The target was bacterial ribosome-binding factor A: MKTGRDKRIAEEVRREVSQIFHYELSDPRILGATVTGVKVSPDLRFARVYYALPGAEERKAAAAAGLKKSTGFVRHLLTERLNMKFSPQLEFFYDESFEIQDKIEQLFGEIEGSSANSKQS

The starting design was a 69-residue minibinder: QSSEERIRKLRKLKEILIQLNESREDAEELEFEAEGGEEEEEEVEEAEERLKKMRKRLRRLLEEVASEQ

A model of the two together, with the target as the first chain:
């Protein structure tokens, strides 16, 4: 029975990949990218890493290329930090749902912000 | 067109987004369980195509709400 251990490993992968994104990657194409979620296969061989970026529409292709080029580096660091014999193969996916939710929250804020701006004027 | 109407539409969009995320989770499980068989890979591709269409529809509705005054 590996369900609890698998869940803990997935959380560790998310934590470590997020730190690598924030502190260890210097490629300007992925500047500002954040990890929004990680899903690890039950056999621990594969991980889907979801990420988002500000201003993503024009930057999506460049960010994907930068992450693809950095995959080996990220996987190497992940293996060291997990102290495991191997680490999952990583694939990076832009988090389209996070982007849509962010826009929904922006629109809620604009409705409220319009009221505040009217008072200022 | 009122602020209340726009808020109501935005709440509905949030509900649809939750459904989209649940469908994404199901598609992810199909992908992880696929062992390279062509029928299984086709199921994964079909699930992902459905998600793509749902995202496009959701974005179109979001743009409509954003352009309404």
């Amino acid at each position: 029975m590996k369900t609890g251990r698998d869940k803990r490993i997935a959380e560790e992968v998310r934590r470590e990949v997020s730190q690598i994104f924030h502190y260890e990657l210097s490629d300007p194409r992925i500047l500002g990218a954040t990890v929004t979620g990680v899903k690890v296969s039950p056999d621990l061989r594969f991980a889907r890493v979801y990420y988002a970026l500000p201003g993503a529409e024009e930057r999506k292709a460049a960010a994907a290329a930068g992450l693809k080029k950095s995959t080996g580096f990220v996987r190497h660091l992940l293996t060291e930090r997990l102290n495991m014999k191997f680490s999952p193969q990583l694939e990076f996916f832009y988090d389209e749902s996070f982007e849509i939710q962010d826009k929904i929250e922006q629109l809620f804020g604009e409705i409220e912000g319009s009221s505040a701006n009217s008072k200022q004027s | 067109q009122s602020s209340e109407e726009r808020i109501r539409k935005l709440r509905k969009l949030k509900e649809i987004l939750i459904q989209l995320n649940e469908s994404r989770e199901d598609a992810e499980e199909l992908e992880f369980e696929a062992e390279g068989g062509e029928e299984e890979e086709e199921e994964v591709e079909e699930a992902e195509e459905r998600l793509k269409k749902m995202r496009k529809r959701l974005r179109r509705l979001l743009e409509e709400v954003a352009s309404e005054q």

The site had two parts. One was a target helix near the C-terminus, presenting hydrophobic I100, I104, L107, F108 and I111. The other was a patch of the target's β-sheet bearing K39, F46, R48, Y50 and E91, with D95 on a nearby loop. The binder's first helix ran along both parts, while its second lay mainly against the target helix. All structures and binding effects here were computed, not measured.

## Mutant 1

The mutations were S3→R + E28→D + L58→I. Binder S3 had grazed target I111, E28 had rested on target K39, R48 and Y50, and L58 lay against target I100.

This mutant was predicted to bind more tightly than the start and became the best design so far. R3 packed against target I111, and I58 stayed on I100. D28 kept a hydrogen bond to target Y50 and added a salt bridge to R48. The shorter acid may have placed its charge better, though the three effects could not be separated.

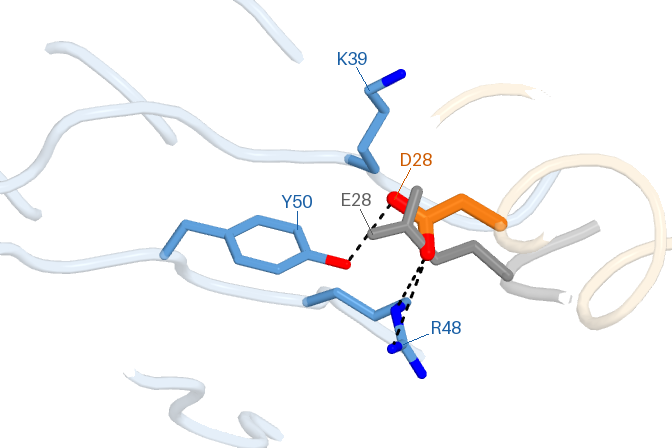
E28→D beside target K39, R48 and Y50, with the old side chain gray, the new one orange and target residues blue. Throughout, dashed lines are the polar contacts of just the one model drawn; the text follows the consensus of the predictions, so the two can differ.

## Mutant 2

Next came K14→W + F32→S. Binder K14 had lain across target I104 and F108 and paired with E105, while F32 covered target K39, V40, S41, P42 and R48.

In the prediction, it underperformed the best design so far and was dropped. W14 touched only target Q101, and S32 hydrogen-bonded to target E91. A small polar group was probably a poor exchange for a broad ring, and the lysine's salt bridge had gone too.

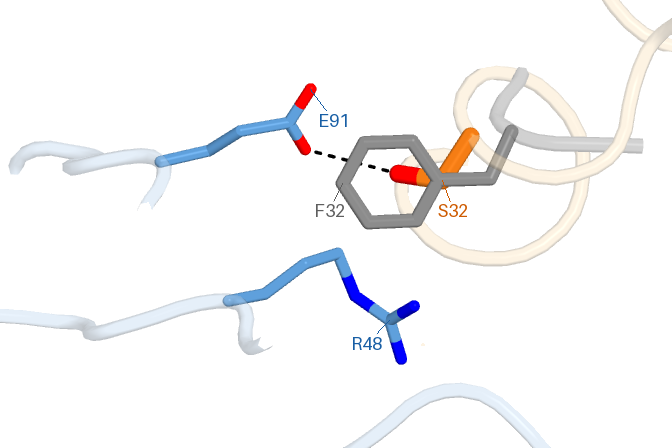
F32→S with target R48 and E91, the old binder laid onto the new pose.

## Mutant 3

This mutant carried L13→A + E25→D + E41→V. Binder L13 had contacted target I104, E25 had brushed target K39, and E41, in the second helix, had no lasting contact.

The modelled interaction benefited, and all three mutations were kept. A13 still reached target I104, and V41 stayed clear of the interface. Both D25 and binder D28 now formed salt bridges with target K39. Two short acids around one lysine offered a plausible explanation.

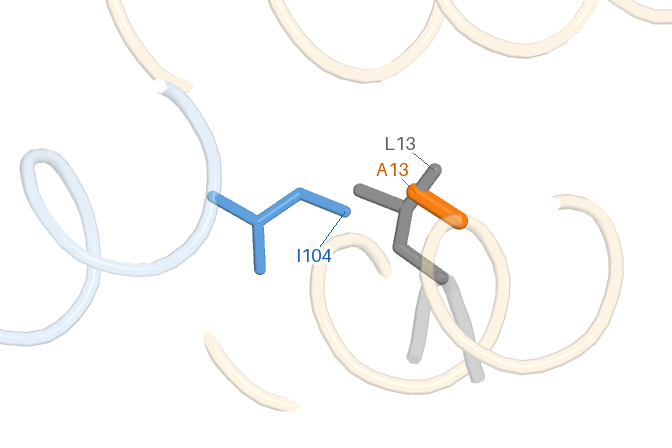
L13→A next to target I104.

## Mutant 4

In L10→V + R24→G, binder L10 had been seated on target L107 and F108, and R24 had lain on target Y50 while pairing with D95.

Predicted binding was far looser than for the best design so far, and the mutant was discarded. No reliable pose emerged, so there were no contacts to read. Valine shortens the hydrophobic reach, while glycine removes the side chain and tends to weaken a helix; either could have mattered.

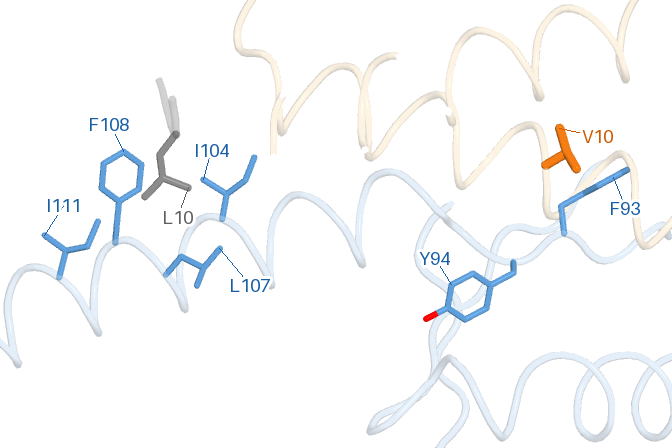
L10→V laid onto the earlier design's pose, with target I104, L107, F108 and I111 among the residues drawn.

## Mutant 5

D25→S + D28→G replaced the two binder acids paired with target K39. D28 had also bridged to target R48 and hydrogen-bonded to Y50.

The computed result fell far below the best design so far, so the aspartates stayed. S25 and G28 only skimmed target K39, and binder F32 lost its packing on target K39, V40 and R48. The acids probably both matched the sheet's positive charges and held the neighbouring ring in place.

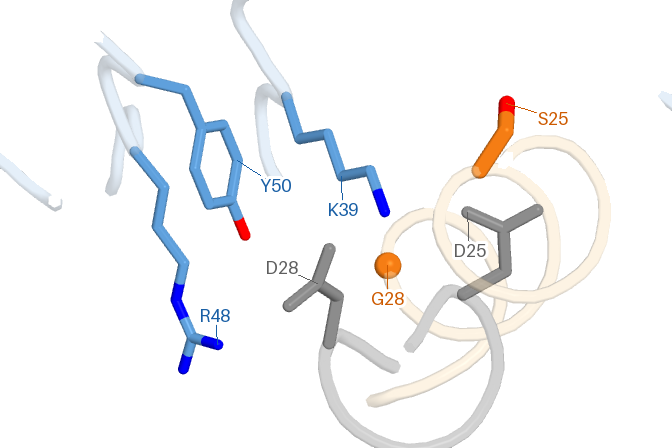
D25→S and D28→G opposite target K39, R48 and Y50.

## Mutant 6

The pair here was D25→W + I58→M. Binder D25 had been bridged to target K39, and I58 had rested on target I100.

The predicted interaction suffered badly, and neither was kept. W25 spread over target G37, V38 and K39 and made a backbone hydrogen bond with K39, while M58 remained on I100. However, both binder aspartates' bridges to that lysine were gone, suggesting that added surface could not replace charge pairing.

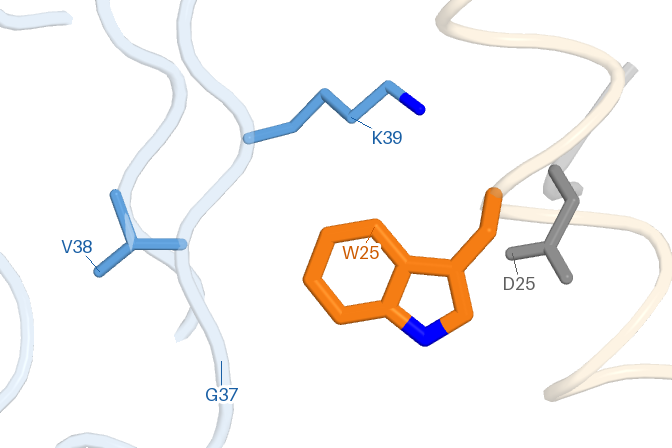
D25→W with target G37, V38 and K39.

## Mutant 7

The mutations were I7→K + L20→Y. Binder I7 had touched target I111, and L20 had just reached target S97.

This mutant was expected to bind more tightly and became the best design so far. K7 lay along target F108 and I111 and formed a salt bridge with E112, while Y20 packed on target S97. Lysine probably suited this edge of the patch, offering a hydrocarbon stem to the hydrophobic residues and a charged tip to the acid, although Y20 may have contributed too.

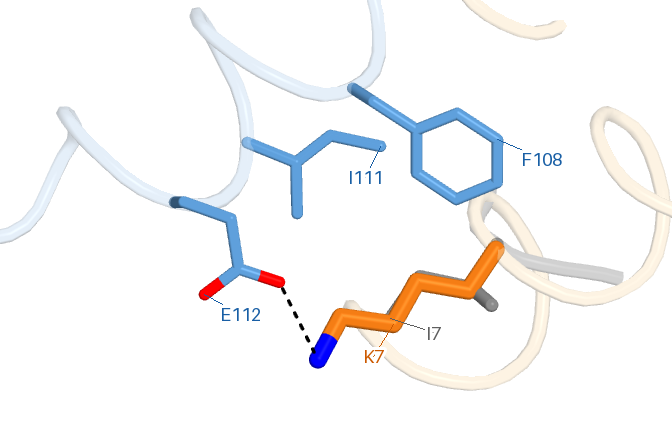
I7→K with target F108, I111 and E112.

## Mutant 8

L10→F + L17→Y + R24→S altered the first helix. Binder L10 had sat on target L107 and F108, L17 on target S97, I100 and Q101, and R24 on target Y50 and D95.

It was predicted to perform far worse than the best design so far and was set aside. The complex could not be modelled with confidence. The rings may have crowded the target helix, or serine may have been too short to replace arginine.

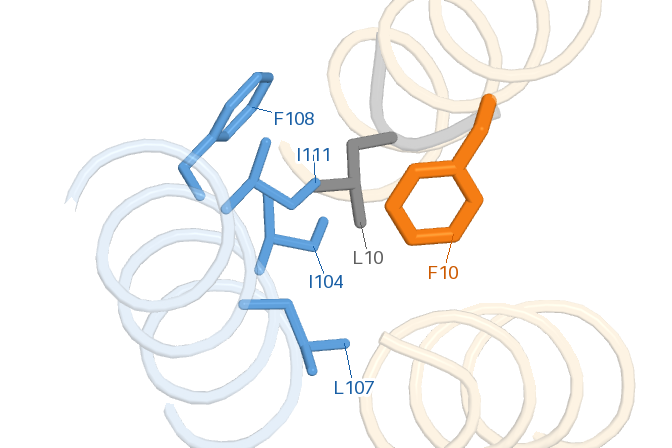
L10→F laid onto the earlier design's pose, with target I104, L107, F108 and I111.

## Mutant 9

This mutant combined R6→I + R11→F + N21→L. Binder R6 had leaned on target I111, R11 had grazed target F108, and N21 had hydrogen-bonded to target S97.

The computed interaction suffered greatly, and the mutant was dropped. The pose shifted: I6 still met target I111, but F11 and L21 found no steady partner, and binder K7 lost its bridge to target E112. Polar contacts such as the asparagine's may have helped keep the helices in register.

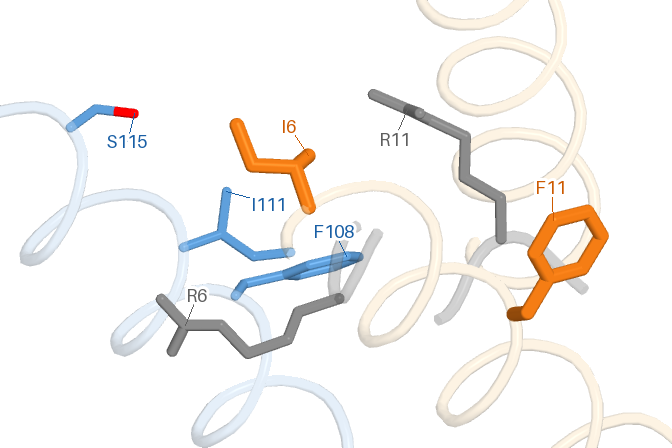
R6→I and R11→F with target F108, I111 and S115.

## Mutant 10

R6→I + D28→W followed. Binder R6 had contacted target I111, while D28 had made salt bridges to target K39 and R48 and a hydrogen bond to Y50.

Modelled binding was looser than for the best design so far, which stayed in place. I6 held its contact. W28 covered target K39, V40, S41 and R48 without the polar bonds, and binder F32 lost much of that same surface. The tryptophan seemed to compete with the existing ring.

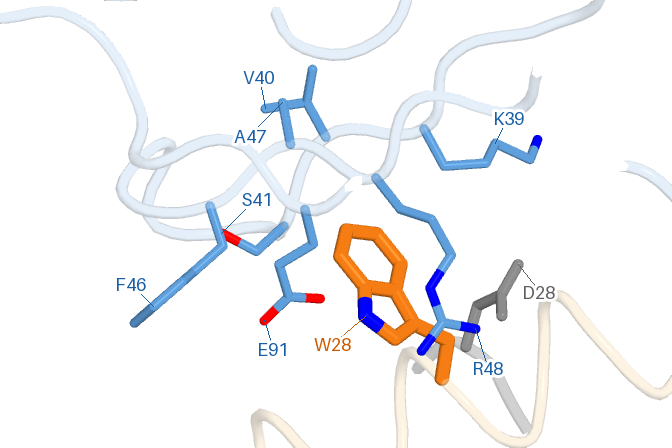
D28→W with target K39, V40, S41, F46 and R48 among the residues drawn.

## Mutant 11

In L10→S + F32→L, binder L10 had packed against target L107 and F108, and F32 against target K39, V40, S41, F46 and R48.

The prediction put it far behind the best design so far, and it was discarded. L32 kept the phenylalanine's partners, but S10 only brushed target I104, F108 and I111. Losing hydrophobic packing at position 10 was the likelier cause, though leucine may also have fitted the sheet less well.

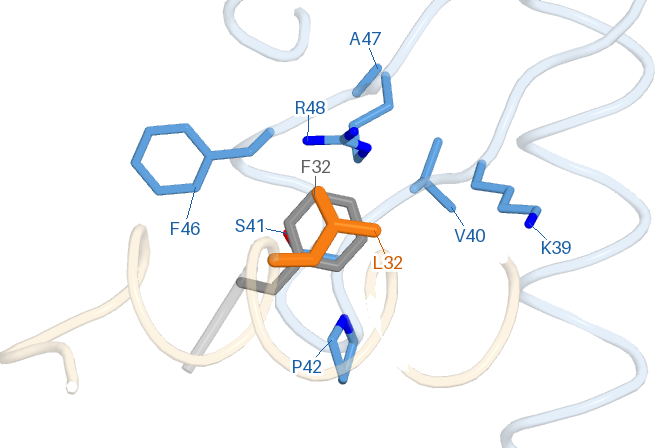
F32→L with target K39, V40, S41, F46 and R48 among the residues drawn.

## Mutant 12

The mutations were A13→K + V65→P + Q69→M. Binder A13 had touched target I104, V65 had touched target L107, and the terminal Q69 had hydrogen-bonded to target E110.

The predicted interaction suffered severely, and none was kept. With no trustworthy pose, the cause remained open. Lysine would bring a charge against the hydrophobic stripe, and proline could disrupt the end of the second helix.

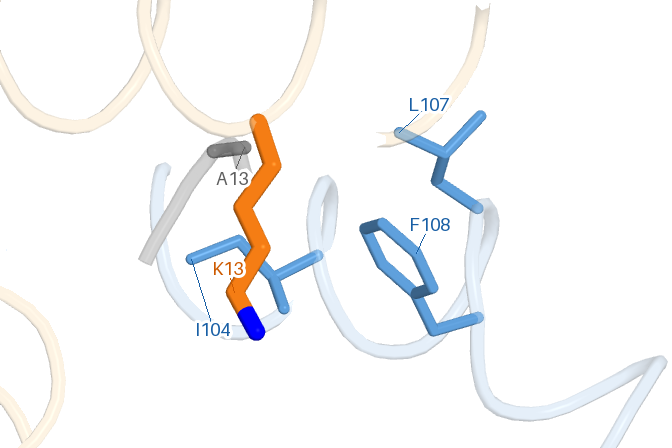
A13→K with target I104, L107 and F108.

## Mutant 13

R24→L + E35→K came next. Binder R24 had packed on target Y50 and paired with D95, but also sat near the like-charged target K39. E35 had rested on target F46.

It was predicted to bind about as well as the best design so far and was not adopted. L24 kept the packing on target Y50, shedding both the salt bridge and the repulsion. K35 stayed on target F46 and paired with E91. Either the arginine's bridge was dispensable or these gains offset its loss.

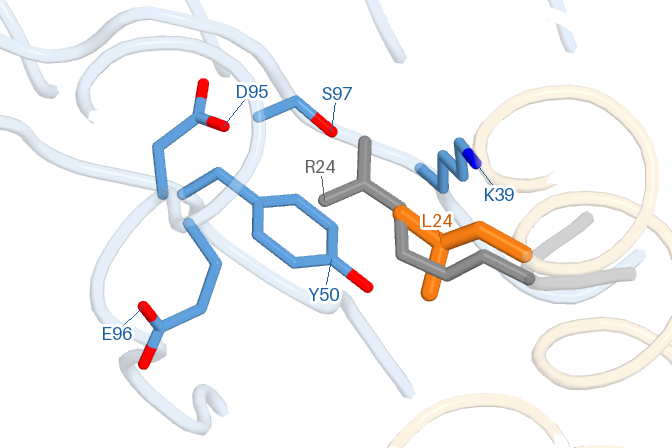
R24→L with target K39, Y50, D95, E96 and S97.

## Mutant 14

This mutant carried K14→V + R24→N. Binder K14 had met target I104 and E105, and R24 target Y50 and D95.

In the model it greatly underperformed the best design so far and was dropped. No dependable pose was found. Both salt-bridging residues were gone, and both replacements favor helices less. Asparagine may also have lacked the nonpolar surface that arginine and leucine offered target Y50.

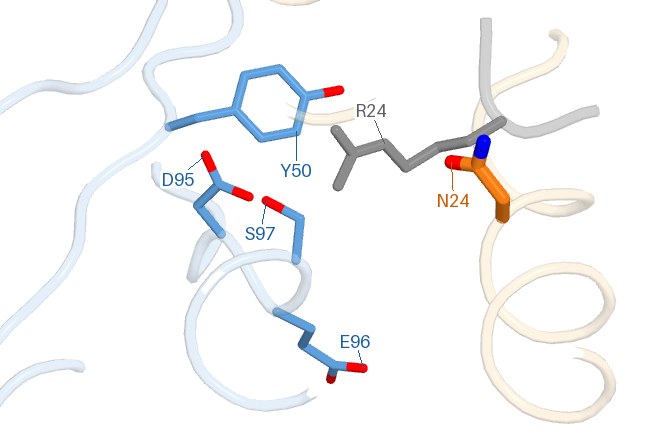
R24→N with target Y50, D95, E96 and S97.

## Mutant 15

In R3→Y + D25→H, binder R3 had lain on target I111, and D25 had paired with target K39.

The computed interaction suffered, and both were left behind. Y3 packed on target I111 and S115, but binder K7 lost its hold on target I111 and E112. H25 offered target K39 a hydrogen bond in place of a salt bridge. Either lost charge pair could have accounted for the result.

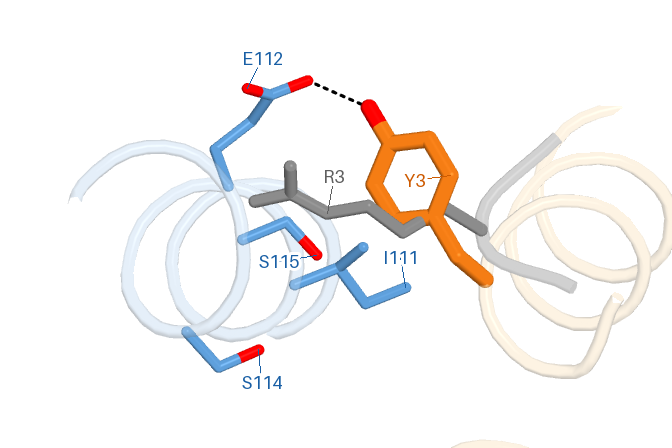
R3→Y with target I111, E112, S114 and S115.

## Mutant 16

The set was R6→Q + L17→Y + R24→L. Binder R6 had contacted target I111, L17 target S97, I100 and Q101, and R24 target Y50 and D95.

Binding was predicted to be looser than for the best design so far, and the mutant was not kept. Q6 stayed on target I111, and Y17 added hydrogen bonds to target S97 and Q101. Yet L24 now scarcely reached target Y50, and binder A13 left target I104. The larger ring may have pushed its neighbours away.

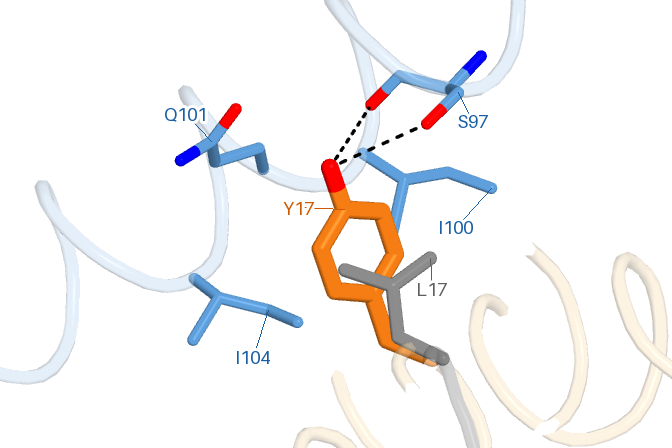
L17→Y with target S97, I100, Q101 and I104.

## Mutant 17

The mutations were I16→L + E35→Q. Binder I16 had no persistent target contact, and E35 had rested on target F46.

The prediction had it outperforming the best design so far, which it replaced. Q35 kept that packing and hydrogen-bonded to target E91, a partner that a neutral amide should suit better than an acid. L16 made no steady contact but may have stabilized its helix. Binder R55 and R59 also gained packing on target I100.

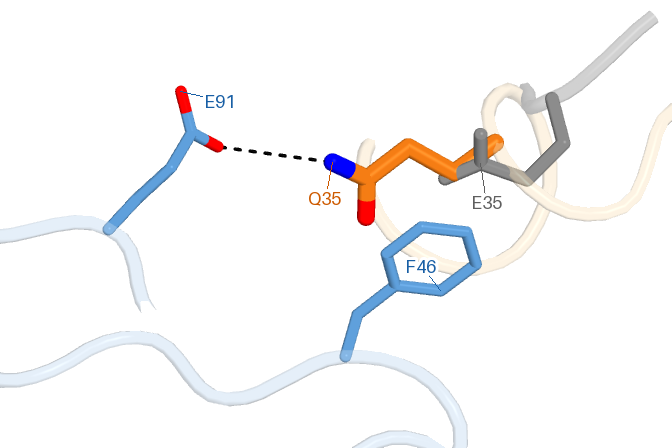
E35→Q with target F46 and E91.

## Mutant 18

I58→A + A66→L changed the second helix, where binder I58 and A66 had only grazed target I100 and L107, respectively.

The modelled interaction suffered, and the pair was discarded. A58 still skimmed target I100, and L66 packed on target K103 and L107. Meanwhile binder K14 lost target I104 and F108, and L17 lost target S97. Redistributing bulk along the second helix may have unseated the first.

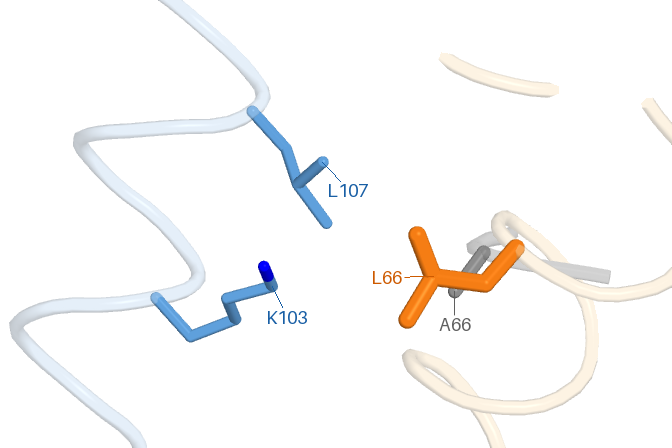
A66→L with target K103 and L107.

## Mutant 19

In R24→G + F32→M, binder R24 had engaged target Y50 and D95, and F32 had covered target K39, V40, S41, F46 and R48.

It was expected to bind far more loosely than the best design so far and was dropped. G24 made no lasting contact, M32 kept the ring's partners except target F46, and binder D28 lost its packing on target Y50. Glycine probably left that tyrosine uncovered and loosened the helix, though methionine may have shared the cost.

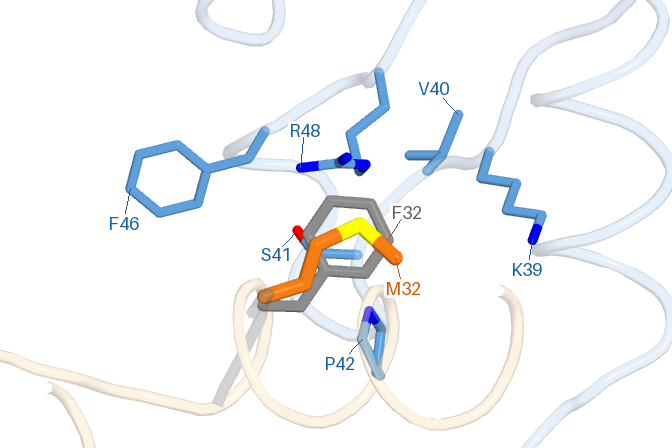
F32→M with target K39, V40, S41, P42, F46 and R48.

## The overall best design

Mutant 17 was the overall best, with a confidently modelled interface and far better predicted binding than the start. It carried S3→R + I7→K + L13→A + I16→L + L20→Y + E25→D + E28→D + E35→Q + E41→V + L58→I.

Its sequence was: QSREERKRKLRKAKELLIQYNESRDDADELEFEAQGGEEEVEEVEEAEERLKKMRKRIRRLLEEVASEQ

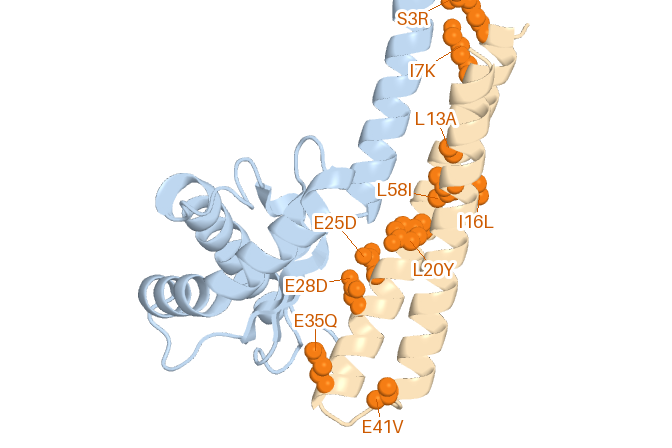
The whole final complex, with the target pale blue, the binder pale orange and side chains that differ from the start as orange spheres.

## What this target wants

Because mutations always came in groups, the preferences at individual positions are inferences. Along the target's I100–I111 stripe, the predictions favored moderately sized aliphatic side chains: leucine at binder positions 10, 17 and 62, with alanine sufficient at 13. Around its edges they favored long basic residues, with binder K7 reaching target E112 and R59 reaching target E96 and E99, along with binder N21 hydrogen-bonded to target S97.

On the sheet, the predictions favored aspartates at binder 25 and 28 facing target K39 and R48, phenylalanine at 32, and glutamine at 35 beside target E91. Binder position 24 appeared to need enough hydrocarbon to cover target Y50, which arginine supplied and leucine sometimes did.

They weighed against glycine or proline in the binding helices, short polar residues at binder 10, 24 or 32, and rings at 10, 17, 25 or 28, even where a ring added contacts.